Fitting a minibinder to a DUF4304 protein

How can one small protein satisfy both oily and charged groups on the same surface? The site considered here, on a DUF4304 domain-containing protein from Acetobacteraceae, mixes aromatic rings with acidic and basic side chains. Covering a ring shields it from water, but covering a charge is costly unless it finds a partner. Every structure and outcome below is computed, and none is measured in the lab.

Target sequence: MGRTTELRRAVADAFVPVAEAAGFRPDHRRMPTTLTFRRSVGGQVQILEIQWEKYGRPRFVLDYGACPGGGFAIDGRVFPPEEVFAGWLPASGRLKPGRGLGPGAWFRQDRPLLQRLLGRGALRPATEVAAELVALFPEVLRALDDGVRGPHITPLQP

Starting binder, 79 residues: NKEELEEEIIKIIAKLMARFIGDEEKAYKVVKRLIEEEGASIKDVLVTLYKLMKKYGFSEEERELYKEAVKLYFEMEAQ

The binder has four helices, of which the third and fourth make most of the contacts. Each variant introduces replacements into the best binder so far, called the incumbent, and is judged against it.

Problem. Is the K43Y/E77S variant predicted to bind better or worse than the starting design?

Solution. Worse, and it finds no reliable pose. In the incumbent, Lys43 on helix 3 forms salt bridges with target Glu49 and Asp63, while Glu77 on helix 4 hydrogen-bonds to target Thr33. Tyrosine lacks lysine's charge and serine lacks glutamate's reach, so either could be responsible.

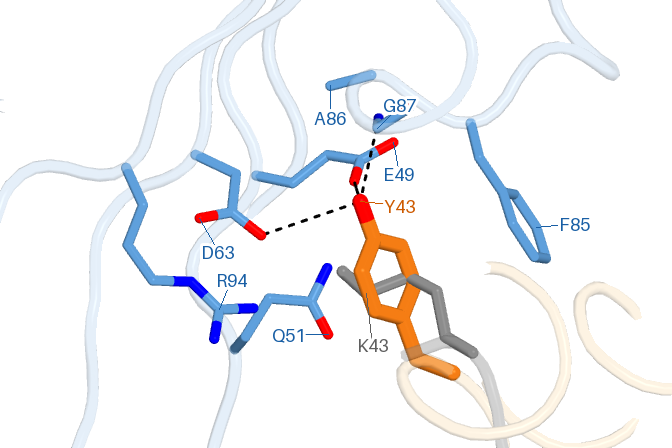
K43Y near target Glu49, Gln51, Asp63 and Phe85, with the old side chain gray, the new one orange and target residues blue. Only one of the repeated predictions is pictured each time, with dashes for its possible hydrogen bonds; the discussion ignores those that don't recur across predictions.

Problem. Is E8K/K67Y expected to be deleterious to binding?

Solution. No, it is predicted to be highly advantageous and becomes the incumbent. On helix 4, Tyr67 lies against target Arg77 and Phe79 as Lys67 did, and its backbone hydrogen-bond partner shifts from target Asp75 to Ile74. A neutral ring plausibly suits an arginine and a phenylalanine better than a positive charge does. Position 8 on helix 1 has no lasting target contact, but its contribution cannot be separated.

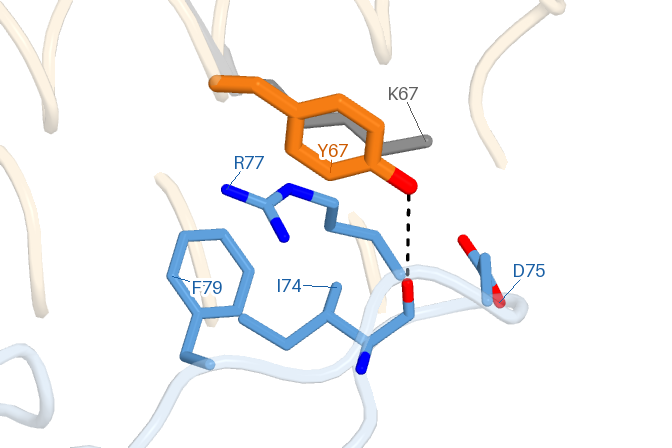
K67Y beside target Ile74, Asp75, Arg77 and Phe79.

Problem. If E6I/E77Q were adopted, would it be worth keeping?

Solution. No, predicted binding declines sharply, and the model cannot place the binder with confidence. Isoleucine cannot reproduce the salt bridge from Glu6 on helix 1 to target Lys54. Glutamine matches Glu77 in size but swaps an acceptor oxygen for a donor group, which may suit the backbone of target Thr33 less well.

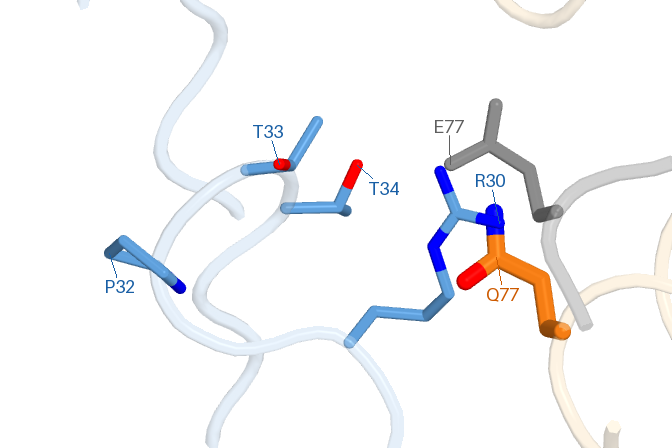
E77Q near target Arg30, Pro32, Thr33 and Thr34.

Problem. Does V70F/Y73L bind better or worse in the model?

Solution. Far worse, with no dependable pose. On helix 4, Val70 nestles among target Phe79, Phe85 and Trp88, where another ring may not fit. Tyr73 rests on target Phe85 and hydrogen-bonds to Thr33, a bond that leucine's side chain cannot make.

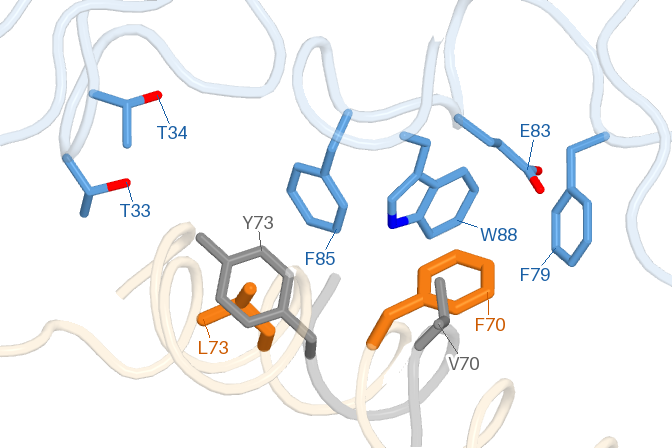
V70F/Y73L among target Thr33, Phe79, Phe85 and Trp88.

Problem. Is D44N/Y66R predicted to harm binding?

Solution. Yes, severely, and the pose becomes uncertain. Asp44 on helix 3 sits near the like charge of target Asp63 but pairs with target Arg94, so asparagine removes an attraction along with a repulsion. Tyr66 on helix 4 both presses against and hydrogen-bonds to target Trp88, and a flexible, charged arginine may be a poor substitute.

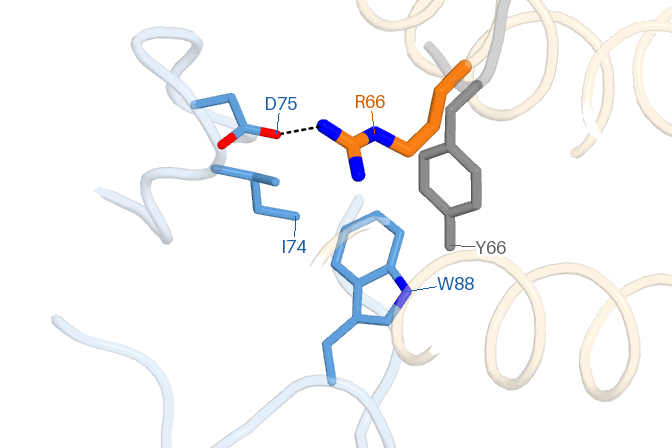
Y66R near target Ile74, Asp75 and Trp88.

Problem. Would E36L/G39L be worth keeping?

Solution. No, computed binding declines. Glu36 on helix 2 has a backbone hydrogen bond to target Tyr55, which Leu36 only brushes. In the following loop, Gly39 grazes target Glu53, Lys54 and Tyr55, whereas Leu39 has no stable contact. The loop may need glycine's flexibility. A new salt bridge from binder Glu64 to target Arg77 does not rescue the variant.

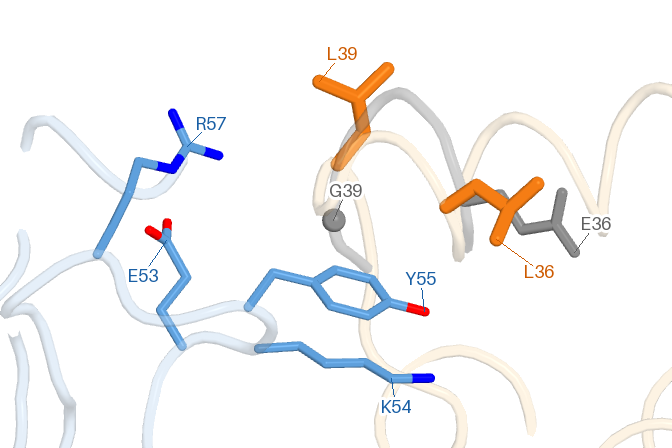
G39L/E36L near target Glu53, Lys54, Tyr55 and Arg57.

Problem. Should E6R/I35T/E37T be expected to bind better or worse?

Solution. Much worse, by prediction. Arg6 turns the salt bridge with target Lys54 into a meeting of like charges, a likely penalty. On helix 2, Thr35 keeps a backbone bond to target Tyr55 and adds one to Lys54, while position 37 still only skims Tyr55. Farther away, binder Tyr73 loses its bond to target Thr33.

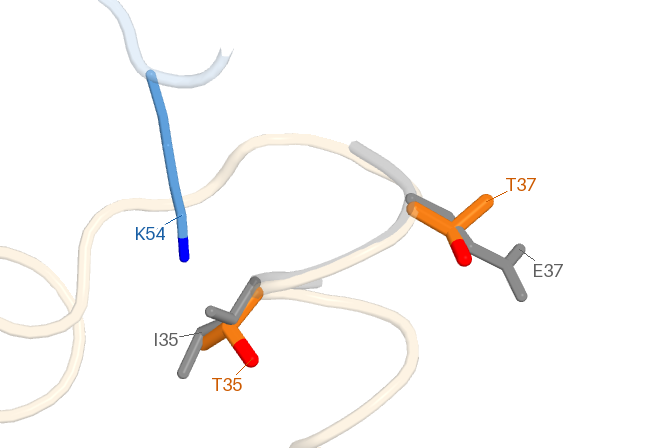
I35T/E37T near target Lys54.

Problem. Is G39Y/R63T deleterious to modelled binding?

Solution. Yes, it is. Tyr39 gives up glycine's light contacts, as leucine did. On helix 4, Thr63 touches target Asp75 and Arg77 but lacks the positive charge that Arg63 holds near the aspartate. Binder Tyr67 also loses its bond to the backbone of target Ile74. New contacts from binder Phe58 and Glu64 apparently fail to compensate.

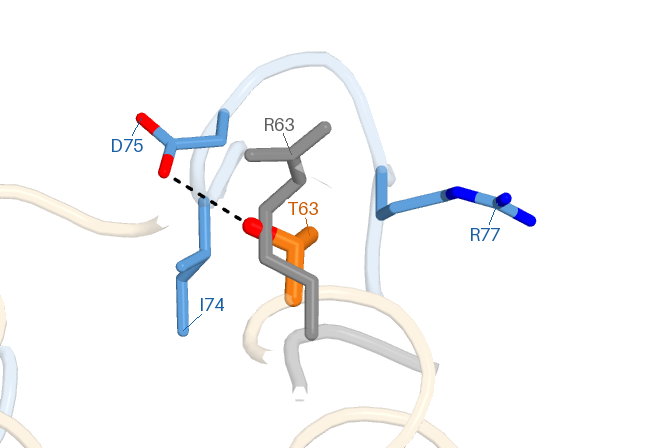
R63T beside target Ile74, Asp75 and Arg77.

Problem. Is I42V/T48N worth adopting?

Solution. Yes, predicted binding improves, and this variant takes over as incumbent. Neither helix 3 position contacts the target consistently, before or after. Binder Asp44 gains a hydrogen bond to target Gln51, while Lys43 stops packing on that glutamine and Tyr73 loses its bond to target Thr33. The helix may settle differently, but the contacts do not explain the gain.

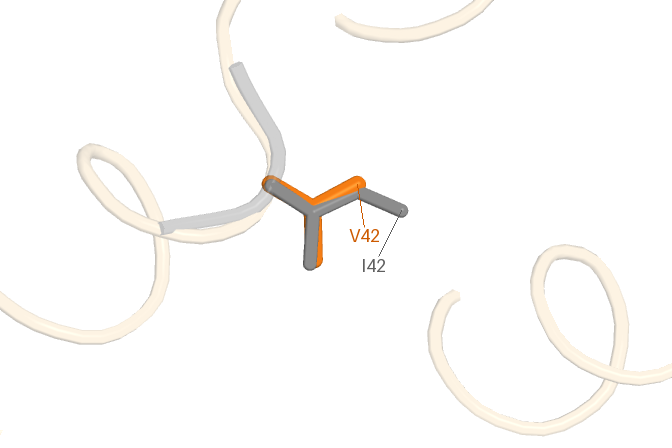
I42V, with no target residue close enough to be drawn.

Problem. Does M17Q/K43R fare better or worse than the incumbent?

Solution. Worse; predicted binding drops. Arg43 retains the salt bridge to target Glu49 and the contact with Phe85, but loses lysine's links to Asp63 and Gln51. Binder Asp44 also lets go of target Gln51. Position 17 on helix 1 has no regular target contact, although a polar glutamine there could disturb the binder's own packing.

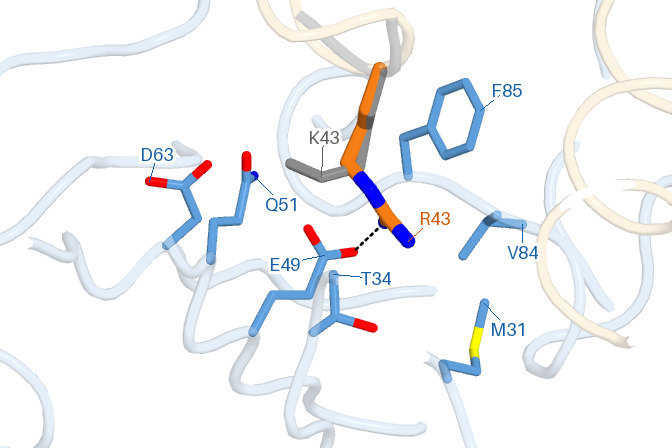
K43R near target Glu49, Gln51, Asp63 and Phe85.

Problem. Is I13V/K43R/L49A predicted to be deleterious?

Solution. No, it is advantageous in the model and becomes the incumbent. Arg43 again pairs with target Glu49 and gives up Asp63 and Gln51, so those losses alone cannot account for the previous result. Val13 on helix 1 and Ala49 on helix 3 are smaller than the residues they replace, and neither engages the target. They may let the helices shift: binder Ile35 now lies against target Lys54 and Tyr55, and Met53 against target Ile74, while some helix 2 backbone bonds disappear. No single replacement can claim the credit.

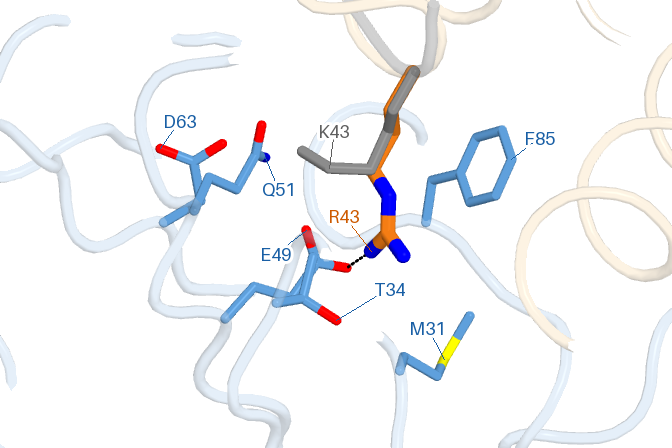
K43R with target Met31, Thr34, Glu49, Gln51, Asp63 and Phe85.

Problem. If A18K/V30I were adopted, would it be worth keeping?

Solution. Not especially; predicted binding barely changes and the incumbent stays. These positions, on helices 1 and 2, make no sustained target contact. Binder Phe58 takes over from Met53 against target Ile74, and binder Arg63 gains a salt bridge to target Asp75, with no evident net benefit.

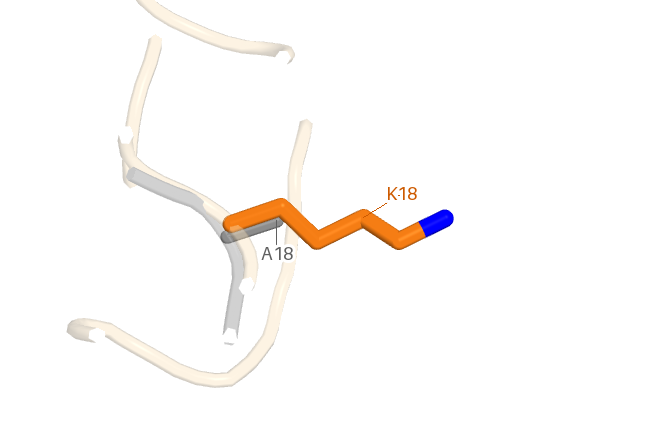
A18K, with no target residue near enough to show.

Problem. Is E38F/Y50V/E77S predicted to bind better or worse?

Solution. Worse. On helix 3, Tyr50 spans target Phe72, Ile74 and Trp88, and the shorter valine no longer reaches Phe72. Ser77 abandons target Met31, Pro32 and Thr33, hydrogen bonds included, and touches Arg29 instead. Either loss could matter. Loop residue Phe38, like the glutamate before it, merely grazes target Gly102 and Pro103.

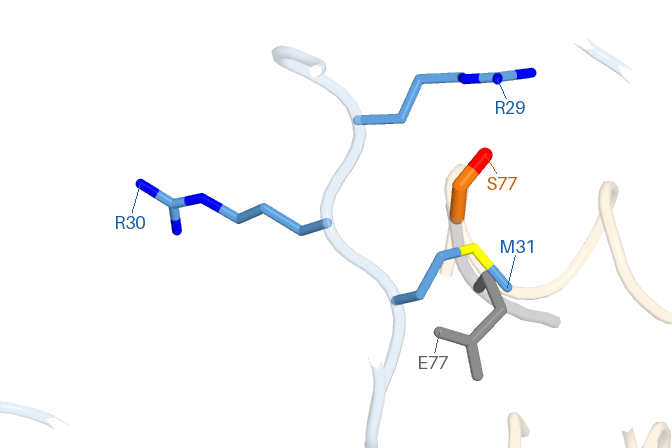
E77S near target Arg29, Arg30 and Met31, with the old binder laid onto the new pose.

Problem. Is I35R/E36R/R43M expected to hurt binding?

Solution. Yes, the prediction is weaker binding. Met43 still lies against target Glu49 and Phe85 and adds Gln51, but it cannot form a salt bridge. Arg35 trades isoleucine's packing for a like charge beside target Lys54, and Arg36 only skims target Tyr55 and Arg57. Charge matching seems poorer in both regions.

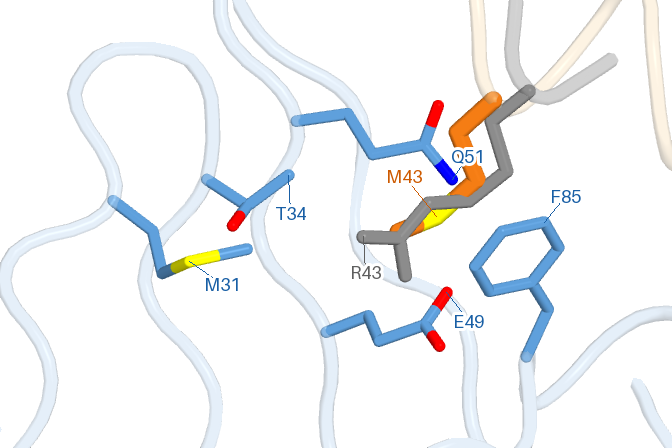
R43M beside target Glu49, Gln51 and Phe85.

Problem. Would I35E/R43Y earn a place in the design?

Solution. No, modelled binding falls steeply. Glu35 keeps the packing on target Lys54 and Tyr55 and adds a salt bridge to the lysine. Tyr43 hydrogen-bonds to target Glu49 and the backbone of Gly87, but lacks arginine's charge. Elsewhere, binder Ser41 loses its bond to target Gln51, and Tyr50 leaves target Phe72. The ring may displace helix 3, although the contacts alone hardly explain so large a drop.

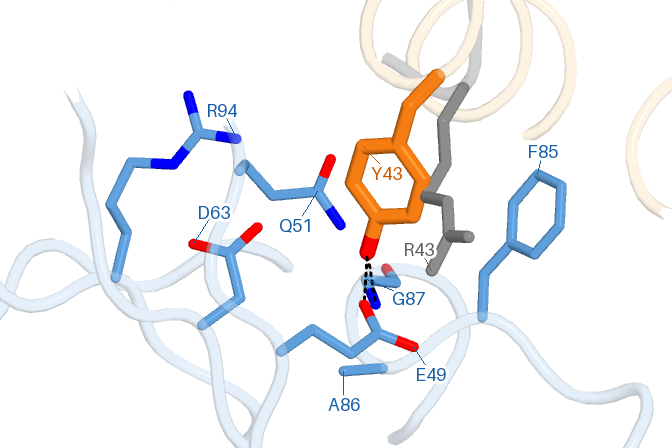
R43Y near target Glu49, Gln51, Phe85 and Gly87.

Problem. Does F74Y/E77I bind better or worse in the model?

Solution. Worse. On helix 4, Phe74 fits against target Met31, Glu83 and Phe85. Tyr74 gains a hydrogen bond to the backbone of Glu83 but leaves Met31. Ile77 touches that methionine, yet gives up target Pro32 and the bonds to Thr33. The new polar contact seems insufficient to repay these losses.

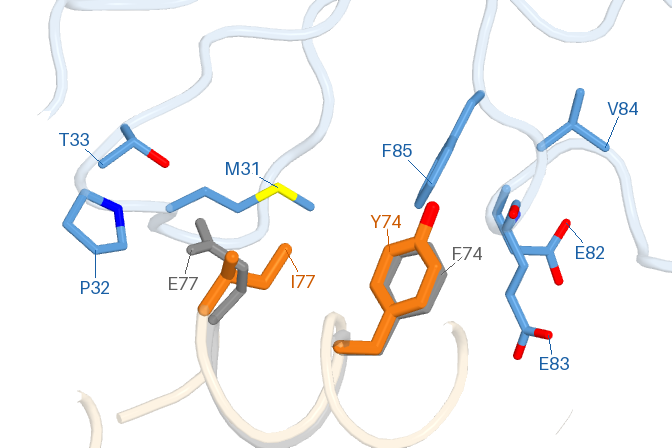
F74Y/E77I near target Met31, Pro32, Thr33, Glu83 and Phe85.

Problem. Is L46W/F74L deleterious to predicted binding?

Solution. Yes, strongly, and no trustworthy pose emerges. Leu46 on helix 3 and Phe74 both lean on target Phe85. Tryptophan may crowd it from one position while leucine covers too little from the other.

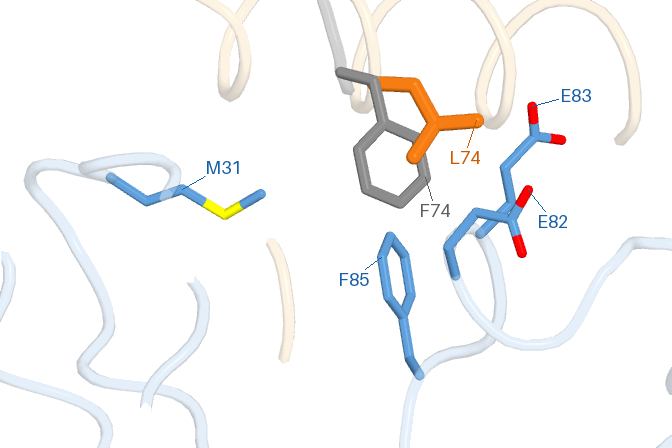
F74L near target Met31, Glu82, Glu83 and Phe85.

The best design overall carries E8K/K67Y, I42V/T48N and I13V/K43R/L49A. It is predicted to bind far better than the starting design, with a confidently modelled interface.

Final sequence: NKEELEEKIIKIVAKLMARFIGDEEKAYKVVKRLIEEEGASVRDVLVNAYKLMKKYGFSEEERELYYEAVKLYFEMEAQ

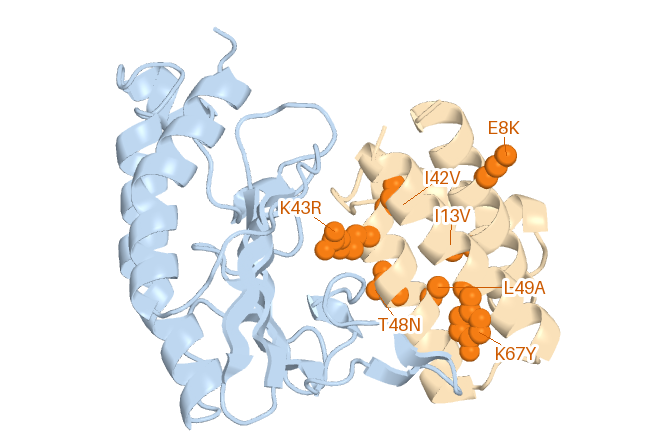
The whole final complex, with the target pale blue, the binder pale orange and side chains that differ from the start as orange spheres.

What does this target want? Since replacements always come in groups, each preference is an inference. The predictions favor a close nonpolar fit over target Phe72, Ile74, Phe79, Phe85 and Trp88. The binder supplies it with modest aliphatic side chains at Leu46, Val47 and Val70, and with rings at Tyr50, Tyr66, Tyr73 and Phe74. Tyr67 extends this surface toward target Arg77 and belongs to the variant with the largest predicted gain.

Around that patch, the predictions favor matched polar partners: binder Lys43 or Arg43 for target Glu49, Asp44 for target Arg94, Glu6 for target Lys54, and Glu77 for target Thr33. They also favor retaining binder Ile35, Gly39 and Arg63, and they leave room for gains from smaller side chains away from the interface.

The changes to avoid, on this computed evidence, are a neutral residue at binder position 43, a positive charge facing target Lys54, extra bulk at binder positions 39, 46 or 70, and the loss of Glu77 or the interface rings. An added hydrogen bond or salt bridge is no guarantee of better predicted binding.